# Editing a nanobody against an archaeal MBL fold metallo-hydrolase

The target is an MBL fold metallo-hydrolase from Archaea, possibly a single domain of the protein.

Target sequence: MEEELSLIVNLRGELIVVSGCSHRGVVNTVKYAMAVTGVPNVRAVIGGLHLMIFSEKRVARTIEELAKLEVKEFYIGHCTGEKAIKQFKSAFGEVVHRTKSGMVITL

Starting nanobody, numbered sequentially along the chain: QVQLQESGGGLVQAGGSLRLSCVASGRINEYDRMVWFRQAPGKERKFVAAIFLGSKRYAESVKGRFTISRDNAKNTVHLQMNSLKPEDTAVYYCHSADVLTVKEYWGKGTQVTVSS

Here is the predicted structure of the unmutated complex.
Amino acid sequence: MEEELSLIVNLRGELIVVSGCSHRGVVNTVKYAMAVTGVPNVRAVIGGLHLMIFSEKRVARTIEELAKLEVKEFYIGHCTGEKAIKQFKSAFGEVVHRTKSGMVITL
Amino acid sequence: QVQLQESGGGLVQAGGSLRLSCVASGRINEYDRMVWFRQAPGKERKFVAAIFLGSKRYAESVKGRFTISRDNAKNTVHLQMNSLKPEDTAVYYCHSADVLTVKEYWGKGTQVTVSS
């Protein structure tokens, strides 16, 4: 049984969205978090993002949607895929951080 | 292949303003992230500002003083620099990154010098 969980944290009026290797997609998860909390500001998205299986064009569209949502930082890991991580860095630059086992994220 | 050419640098007194331009000689599109970096003598190149699909990001040290903008019709990106300080003295570099292909291009830089 595959169950996907997301953790939504309201930190000082900004959202932190923690997502595993989500099949529902990162954009939908962020939009849902904004809708249920009523908080429009997204401080960070943390997780695998599950983008490694998608075409470069599909990843670019995902990035476009995240830019429109004005997500401030990304902490992304193994499910994202090397190609997709490079595309994220091309779009968002130094606010894209690769996650590692034991990593400490300070927000 | 994209070639980037910066202009608009120069010498200005503290508190003054400058407007930098970066003209692209190749085709750039809405998926090209455009960035200004700067490098002071003996220091590492540092992020200043970026624009991607209208979304703008700034280094904390320039927020509120600098404004990045894009004129897609002219393949040009600008950096409006207000309330300049001596610590803003650096060579300013234009950089482009293609989100689809991940290709990157750098300009040759333009010198900005802010005197006290």
């Amino acid at each position: 049984m595959e169950e996907e969980l997301s953790l939504i944290v309201n930190l000082r009026g900004e959202l932190i969205v923690v997502s595993g290797c989500s099949h529902r997609g990162v954009v939908n998860t962020v939009k849902y978090a904004m809708a249920v909390t009523g908080v429009p500001n997204v401080r960070a998205v943390i997780g695998g993002l599950h983008l490694m299986i998608f075409s470069e064009k599909r990843v670019a569209r995902t990035i476009e949607e995240l830019a429109k949502l004005e997500v401030k930082e990304f902490y992304i890991g193994h499910c994202t895929g090397e190609k997709a991580i490079k595309q994220f860095k091309s779009a968002f630059g130094e606010v894209v951080h690769r996650t590692k086992s034991g990593m400490v994220i300070t927000l | 292949q994209v070639q980037l050419q910066e202009s608009g640098g120069g010498l200005v007194q503290a508190g003054g303003s400058l407007r930098l331009s970066c003209v692209a000689s190749g085709r750039i599109n809405e998926y090209d992230r455009m960035v200004w970096f700067r490098q002071a003598p003996g220091k590492e190149r540092k992020f200043v500002a970026a624009i991607f699909l209208g979304s703008k990001r700034y280094a904390e040290s320039v927020k509120g003083r600098f404004t990045i903008s894009r004129d897609n019709a002219k393949n040009t990106v600008h950096l409006q620099m207000n309330s300049l300080k001596p610590e803003d003295t650096a060579v300013y570099y234009c950089h482009s990154a293609d989100v689809l292909t991940v290709k990157e291009y750098w300009g040759k830089g333009t010198q900005v010098t802010v005197s006290s």

All structures and changes in binding described here are computed predictions, and none has been measured.

Mutant 1 is L53R+R57I, both in the nanobody's CDR2. Leu53 rests against the target's Glu64, and Arg57 hydrogen-bonds to the backbone of target Val71 and Lys72. Here is the call: predicted binding is sharply down. No reliable placement emerges, so there are no new contacts to inspect. Isoleucine cannot make the arginine's side-chain hydrogen bonds, which may matter, but either edit could be responsible. The starting design remains the parent sequence.

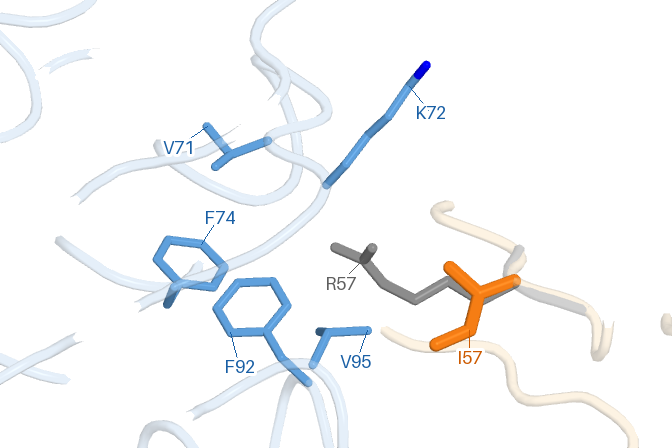
R57I overlaid on the parent pose near target Val71, Lys72 and Phe92, with the old side chain gray, the new one orange and target residues blue. Throughout, dashed lines are the polar contacts of just the one model drawn; the discussion ignores those that don't recur across predictions.

Mutant 2 is Y31A+L53F. Tyr31 in CDR1 only grazes the target's Glu64, the residue that Leu53 leans on. With these edits, the predicted affinity stays about where it was. Ala31 has no lasting contact, Phe53 takes over against Glu64, and the nanobody's Arg33 gains a salt bridge to target Glu94. One hydrophobic side chain appears to stand in for another, and the tyrosine has little contact to lose in this background. Neither edit is kept.

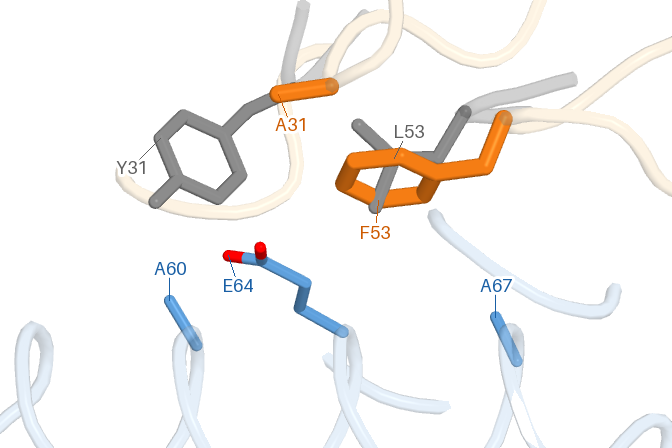
Y31A+L53F beside target Ala60, Glu64 and Ala67.

Mutant 3 is F52R+S55T, in CDR2. Phe52 sits against Ile63, Ala67, Ala91 and Phe92, a hydrophobic patch spanning two target helices, while Ser55 has no regular partner. It would seem that the pair leaves predicted affinity far lower, and the parent sequence stands. The complex cannot be modelled with confidence. I suspect the cost of putting a charge on that nonpolar patch, although the threonine is not tested separately.

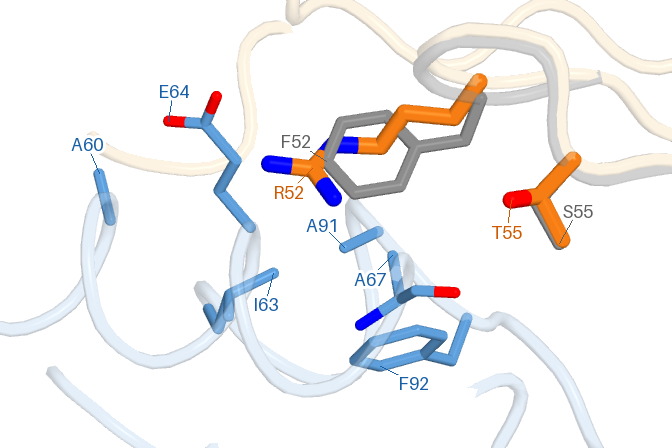
F52R+S55T overlaid on the parent pose near target Ile63, Ala67, Ala91 and Phe92.

Mutant 4 is V99F+L100H, in CDR3. Val99 touches target Ala60, Ile63, Ser90 and Ala91, and its backbone hydrogen-bonds to Gln87. Leu100 lies along target Glu56 and Lys57. Introduced into the parent sequence, the edits produce essentially no net change in computed binding and are set aside. Phe99 keeps the valine's contacts and adds Glu64, while His100 hydrogen-bonds to Glu56 and touches Ala60. The nanobody's Arg33, Phe47 and Arg57 also engage target Glu94. There seems to be room for larger residues here, but the added contacts bring no apparent return.

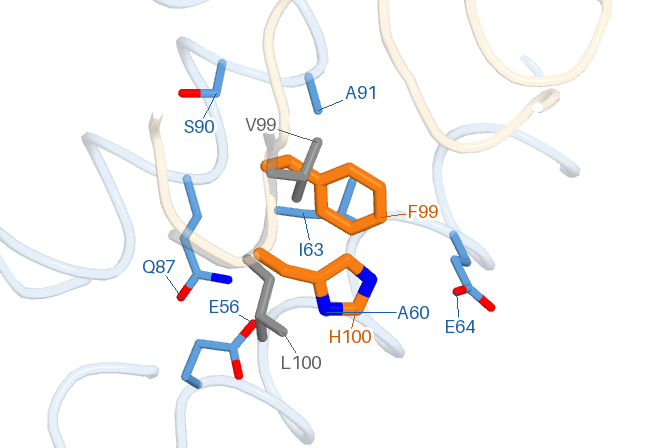
V99F+L100H among target Glu56, Ala60, Ile63, Gln87 and Ala91.

Mutant 5 is E30K+S55I. Neither Glu30 in CDR1 nor Ser55 in CDR2 is in sustained contact with the target. The predicted binding outlook is positive, and this becomes the parent sequence. Lys30 forms a salt bridge with target Glu64, Ile55 settles against Ala67, and the nanobody's Tyr31 now reaches Ala60. Reversing the charge near a glutamate plausibly trades repulsion for attraction, and isoleucine offers a nonpolar partner to the alanine's methyl group. I cannot divide the credit between them.

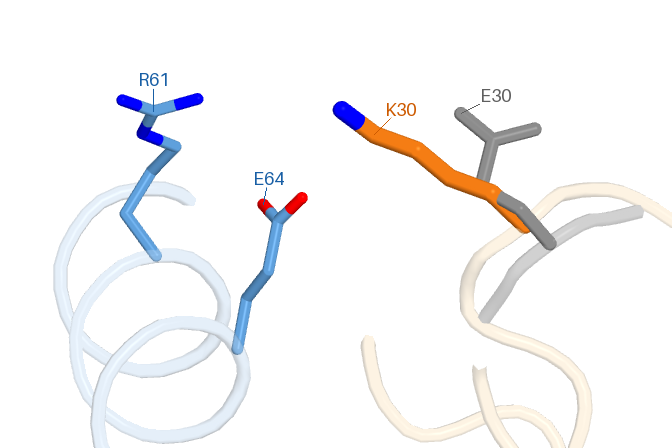
E30K with target Arg61 and Glu64.

Mutant 6 is N29H+M34F+V102T. Asn29 and Met34 in CDR1 have no steady partners on the target, whereas Val102 in CDR3 lies against its Lys86 and Gln87. With these applied, binding is predicted to be enhanced, and all three are carried forward. His29 and Phe34 stay off the interface, Thr102 keeps the valine's neighbours, and the nanobody's Tyr31 gains packing against target Glu64. Threonine may suit those polar neighbours, or the CDR1 edits may reposition the tyrosine. The contacts do not decide it.

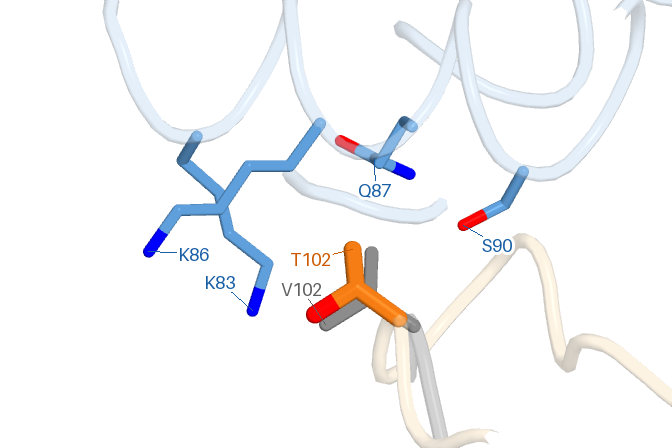
V102T beside target Lys83, Lys86 and Gln87.

Mutant 7 is Y31F+D98K+V99A. Tyr31 now contacts target Ala60 and Glu64 and hydrogen-bonds to the latter. In CDR3, Asp98 brushes target Ser90, and Val99 touches Ala60, Gln87, Ser90 and Ala91 while keeping its backbone bond to Gln87. The computed call is that binding is steeply down, so the edits are dropped. No dependable pose is found. A hydroxyl is removed, a charge reversed and a central side chain shortened all at once, and any of these could contribute.

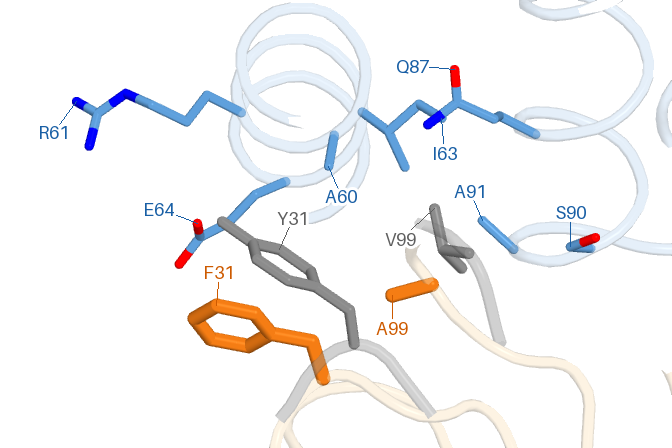
Y31F and V99A overlaid on the parent pose near target Ala60, Glu64, Gln87 and Ala91.

Mutant 8 is K103N, at a CDR3 lysine with no consistent target contact. With K103N, the modelled affinity holds roughly level. Asn103 does not engage either, although the nanobody's Arg57 picks up a hydrogen bond to the backbone of target Lys72. The lysine's charge is probably too far from the interface to count for much. The parent sequence is unchanged.

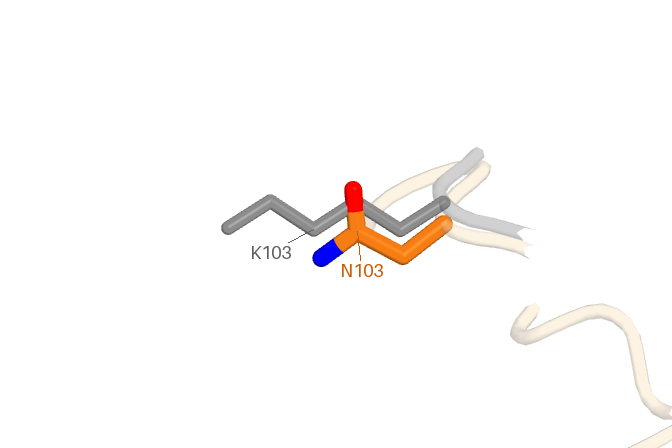
K103N, with no target residue close enough to draw.

Mutant 9 is F52W. In the present parent sequence, Phe52 contacts target Ile63, Ala67 and Ala91. It would seem that F52W leaves predicted affinity much lower, and phenylalanine stays. Trp52 retains those partners and extends to Glu64, but the nanobody's Tyr31 loses its packing against that glutamate. My reading is that the larger ring crowds a closely fitted site and disturbs its neighbour. Touching more of the target need not mean fitting it better.

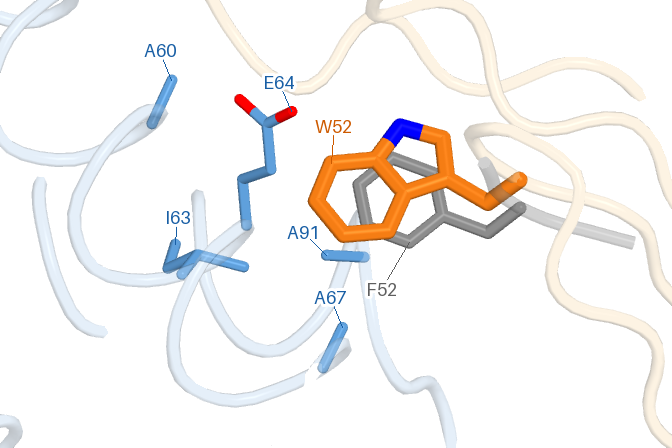
F52W among target Ile63, Glu64, Ala67 and Ala91.

Mutant 10 is F52Y+T101M. It adds a hydroxyl to the ring facing target Ile63, Ala67 and Ala91, and replaces a CDR3 threonine that has no stable contact. Introduced into the parent sequence, the pair produces a large loss in computed binding and is discarded. The nanobody adopts a different pose, with Tyr52 hydrogen-bonding to target Gln87 and lying against Ser90 and Ala91, while Met101 remains unengaged. The original patch may have no place for a hydroxyl, though an effect of methionine on the loop cannot be excluded.

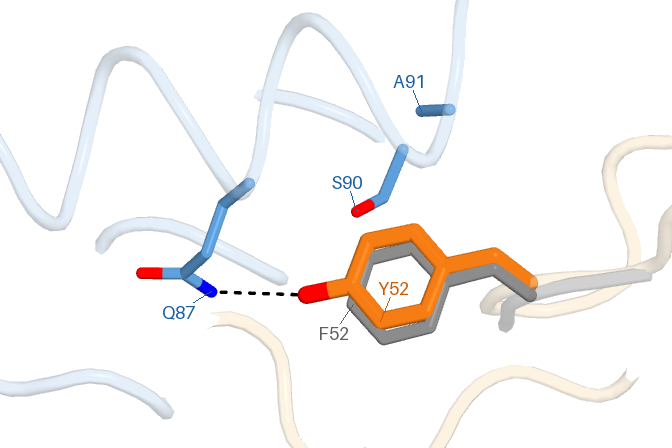
F52Y near target Gln87, Ser90 and Ala91, with the earlier binder overlaid on the mutant's pose.

Mutant 11 is L100T+T101I. Leu100 leans on target Lys57, and Thr101 makes no persistent contact. The predicted outlook for binding is strongly negative, and neither edit is retained. The modelling gives no trustworthy arrangement of the complex. Threonine may be too short to cover the lysine, or Thr101 may help shape CDR3. Both mutants that replace Thr101 fare badly, but each also alters a contact residue.

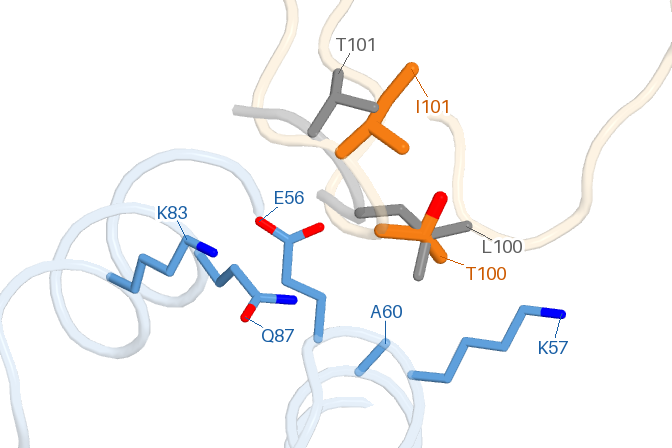
L100T+T101I near target Glu56, Lys57, Lys83 and Gln87.

Mutant 12 is Y31L, at the tyrosine that covers target Ala60 and hydrogen-bonds to Glu64. With Y31L applied, binding is expected to be reduced, so tyrosine is kept. Leu31 loses steady contact altogether. The nanobody's Phe52 and Leu100 gain contacts with target Phe92 and Glu56 respectively, apparently without compensating. Leucine presumably lacks both the reach and the hydroxyl needed. Alanine was tolerated here in mutant 2, but that was alongside L53F and before the tyrosine became properly engaged.

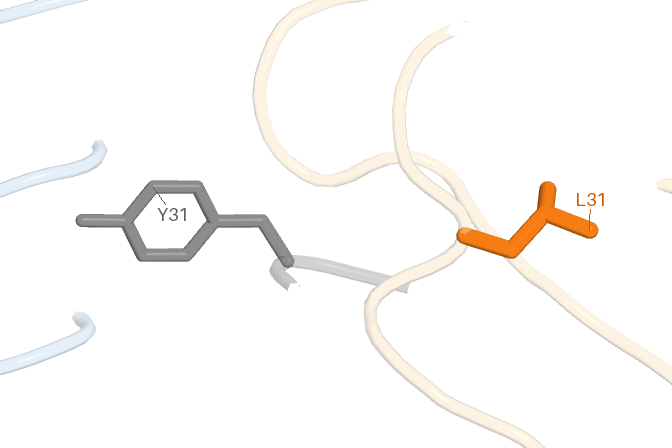
Y31L, with the earlier binder overlaid on the mutant's pose and no target residue close enough to draw.

Mutant 13 is V99S. Val99 spans the two target helices, with Ala60 on one side and Gln87, Ser90 and Ala91 on the other. The call for V99S is that predicted binding is down, and valine stays. Ser99 preserves the backbone bond to Gln87 and still touches Ser90 and Ala91, but no longer reaches Ala60. The nanobody's Arg33 also loses target Phe92, while Leu100 gains Glu56. Since phenylalanine was tolerated here in mutant 4, the position probably needs nonpolar bulk more than one exact shape.

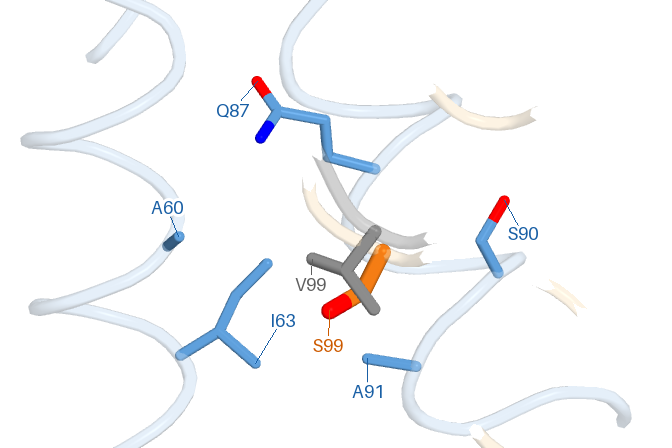
V99S among target Ala60, Gln87, Ser90 and Ala91.

Mutant 14 is R33Y, in CDR1. Arg33 lies across target Ala91 and Phe92 and forms a salt bridge with Glu94. With R33Y, the computed affinity falls a long way, and the edit is rejected. No convincing pose remains. Arginine combines a flexible stem for packing with a charged, hydrogen-bonding tip suited to the end of this helix, and a rigid, neutral ring probably cannot do both jobs.

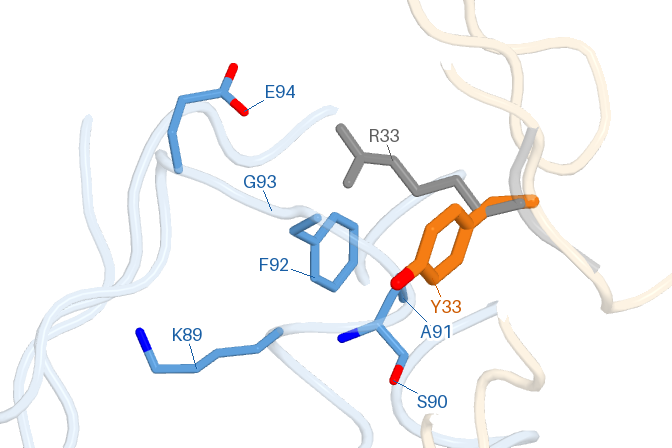
R33Y overlaid on the parent pose near target Ala91, Phe92 and Glu94.

Mutant 15 is L100I, at the leucine resting on target Lys57. It would seem that L100I leaves predicted affinity about where it was, and it is not adopted. Ile100 makes only glancing contact with target Glu56, Lys57, Ala60 and Gln87. Together with the histidine in mutant 4, this suggests some latitude among side chains of roughly leucine's size.

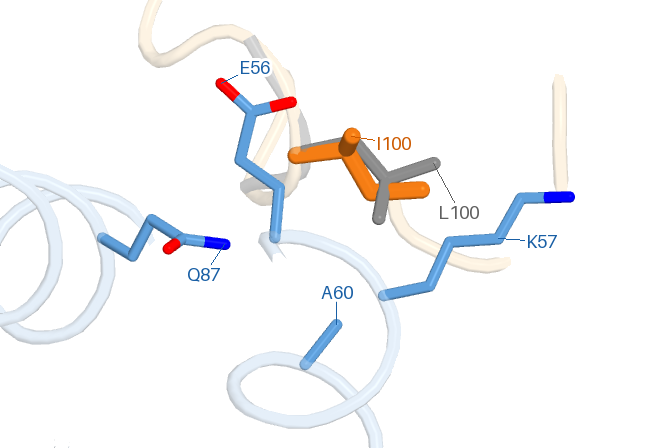
L100I beside target Glu56, Lys57, Ala60 and Gln87.

Mutant 16 is D32M. Asp32 lies between Tyr31 and Arg33 in CDR1 but has no regular target contact of its own. Introduced into the parent sequence, D32M produces a gain in predicted binding and is carried forward. Met32 has no steady contact either, so the interface offers no direct explanation. Removing the charge or improving packing within the loop might help present its neighbours, but that is conjecture.

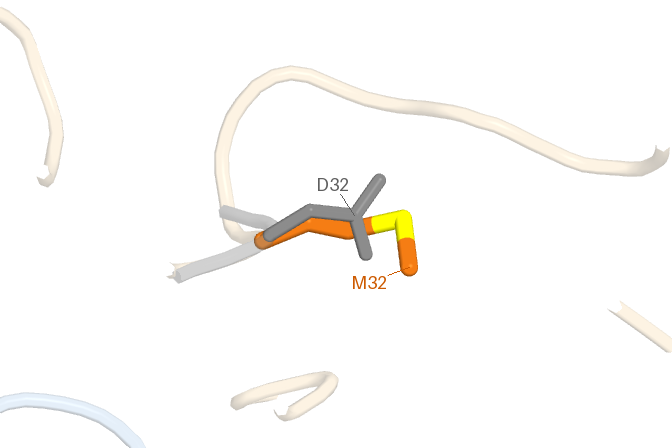
D32M, with no target residue near enough to show.

Mutant 17 is G54R, at a CDR2 glycine with no lasting hold on the target. The modelled binding outlook is about neutral, and the parent sequence stands. Arg54 finds no steady partner, although the nanobody's Arg57 gains contact with target Val95. The added side chain probably lies clear of the interface.

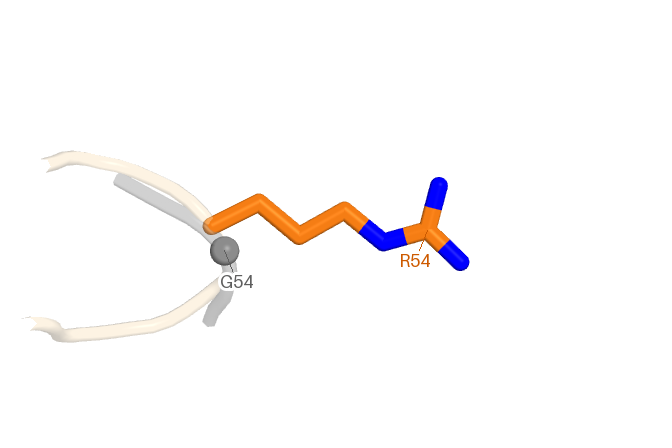
G54R, with no target residue within drawing distance.

The best design overall is mutant 16, which carries N29H+E30K+D32M+M34F+S55I+V102T. It is predicted to bind far better than the starting nanobody, with a confidently modelled interface.

Final sequence: QVQLQESGGGLVQAGGSLRLSCVASGRIHKYMRFVWFRQAPGKERKFVAAIFLGIKRYAESVKGRFTISRDNAKNTVHLQMNSLKPEDTAVYYCHSADVLTTKEYWGKGTQVTVSS

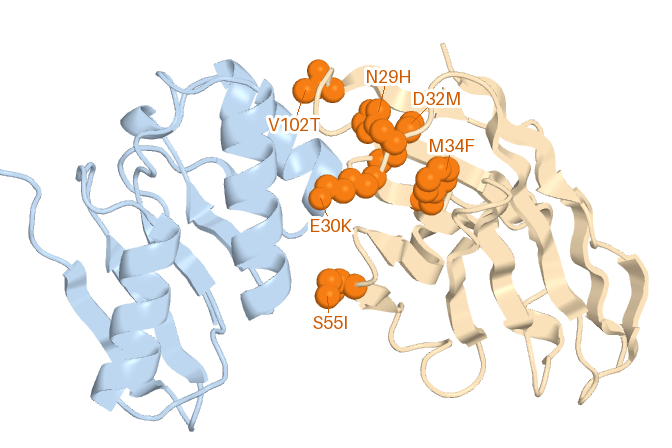
The final complex, with the target pale blue, the nanobody pale orange and side chains that differ from the start as orange spheres.

The predictions favor a binder that covers the nonpolar patch around target Ala60, Ile63 and Ala91 and meets its rim with polar groups. At the centre, that means phenylalanine at nanobody position 52 and a hydrophobic residue such as valine at 99, with its backbone bonded to target Gln87. Arginine is preferred at 33, where in the final model it hydrogen-bonds to the target's Ala91 backbone and touches Phe92. Target Glu64 is well served by the nanobody's Lys30, Tyr31 and Leu53.

At the edges, where the evidence comes mostly from combined edits, the favored design sets Ile55 against target Ala67, Arg57 at the Val71 backbone, Leu100 against Lys57, and Thr102 against Lys83, Lys86 and Gln87. Methionine is favored over aspartate at nanobody position 32 despite making no direct contact. The predictions argue against enlarging Phe52 and probably against making it polar, against shrinking Val99 or an engaged Tyr31, and against trading Arg33 for an aromatic ring.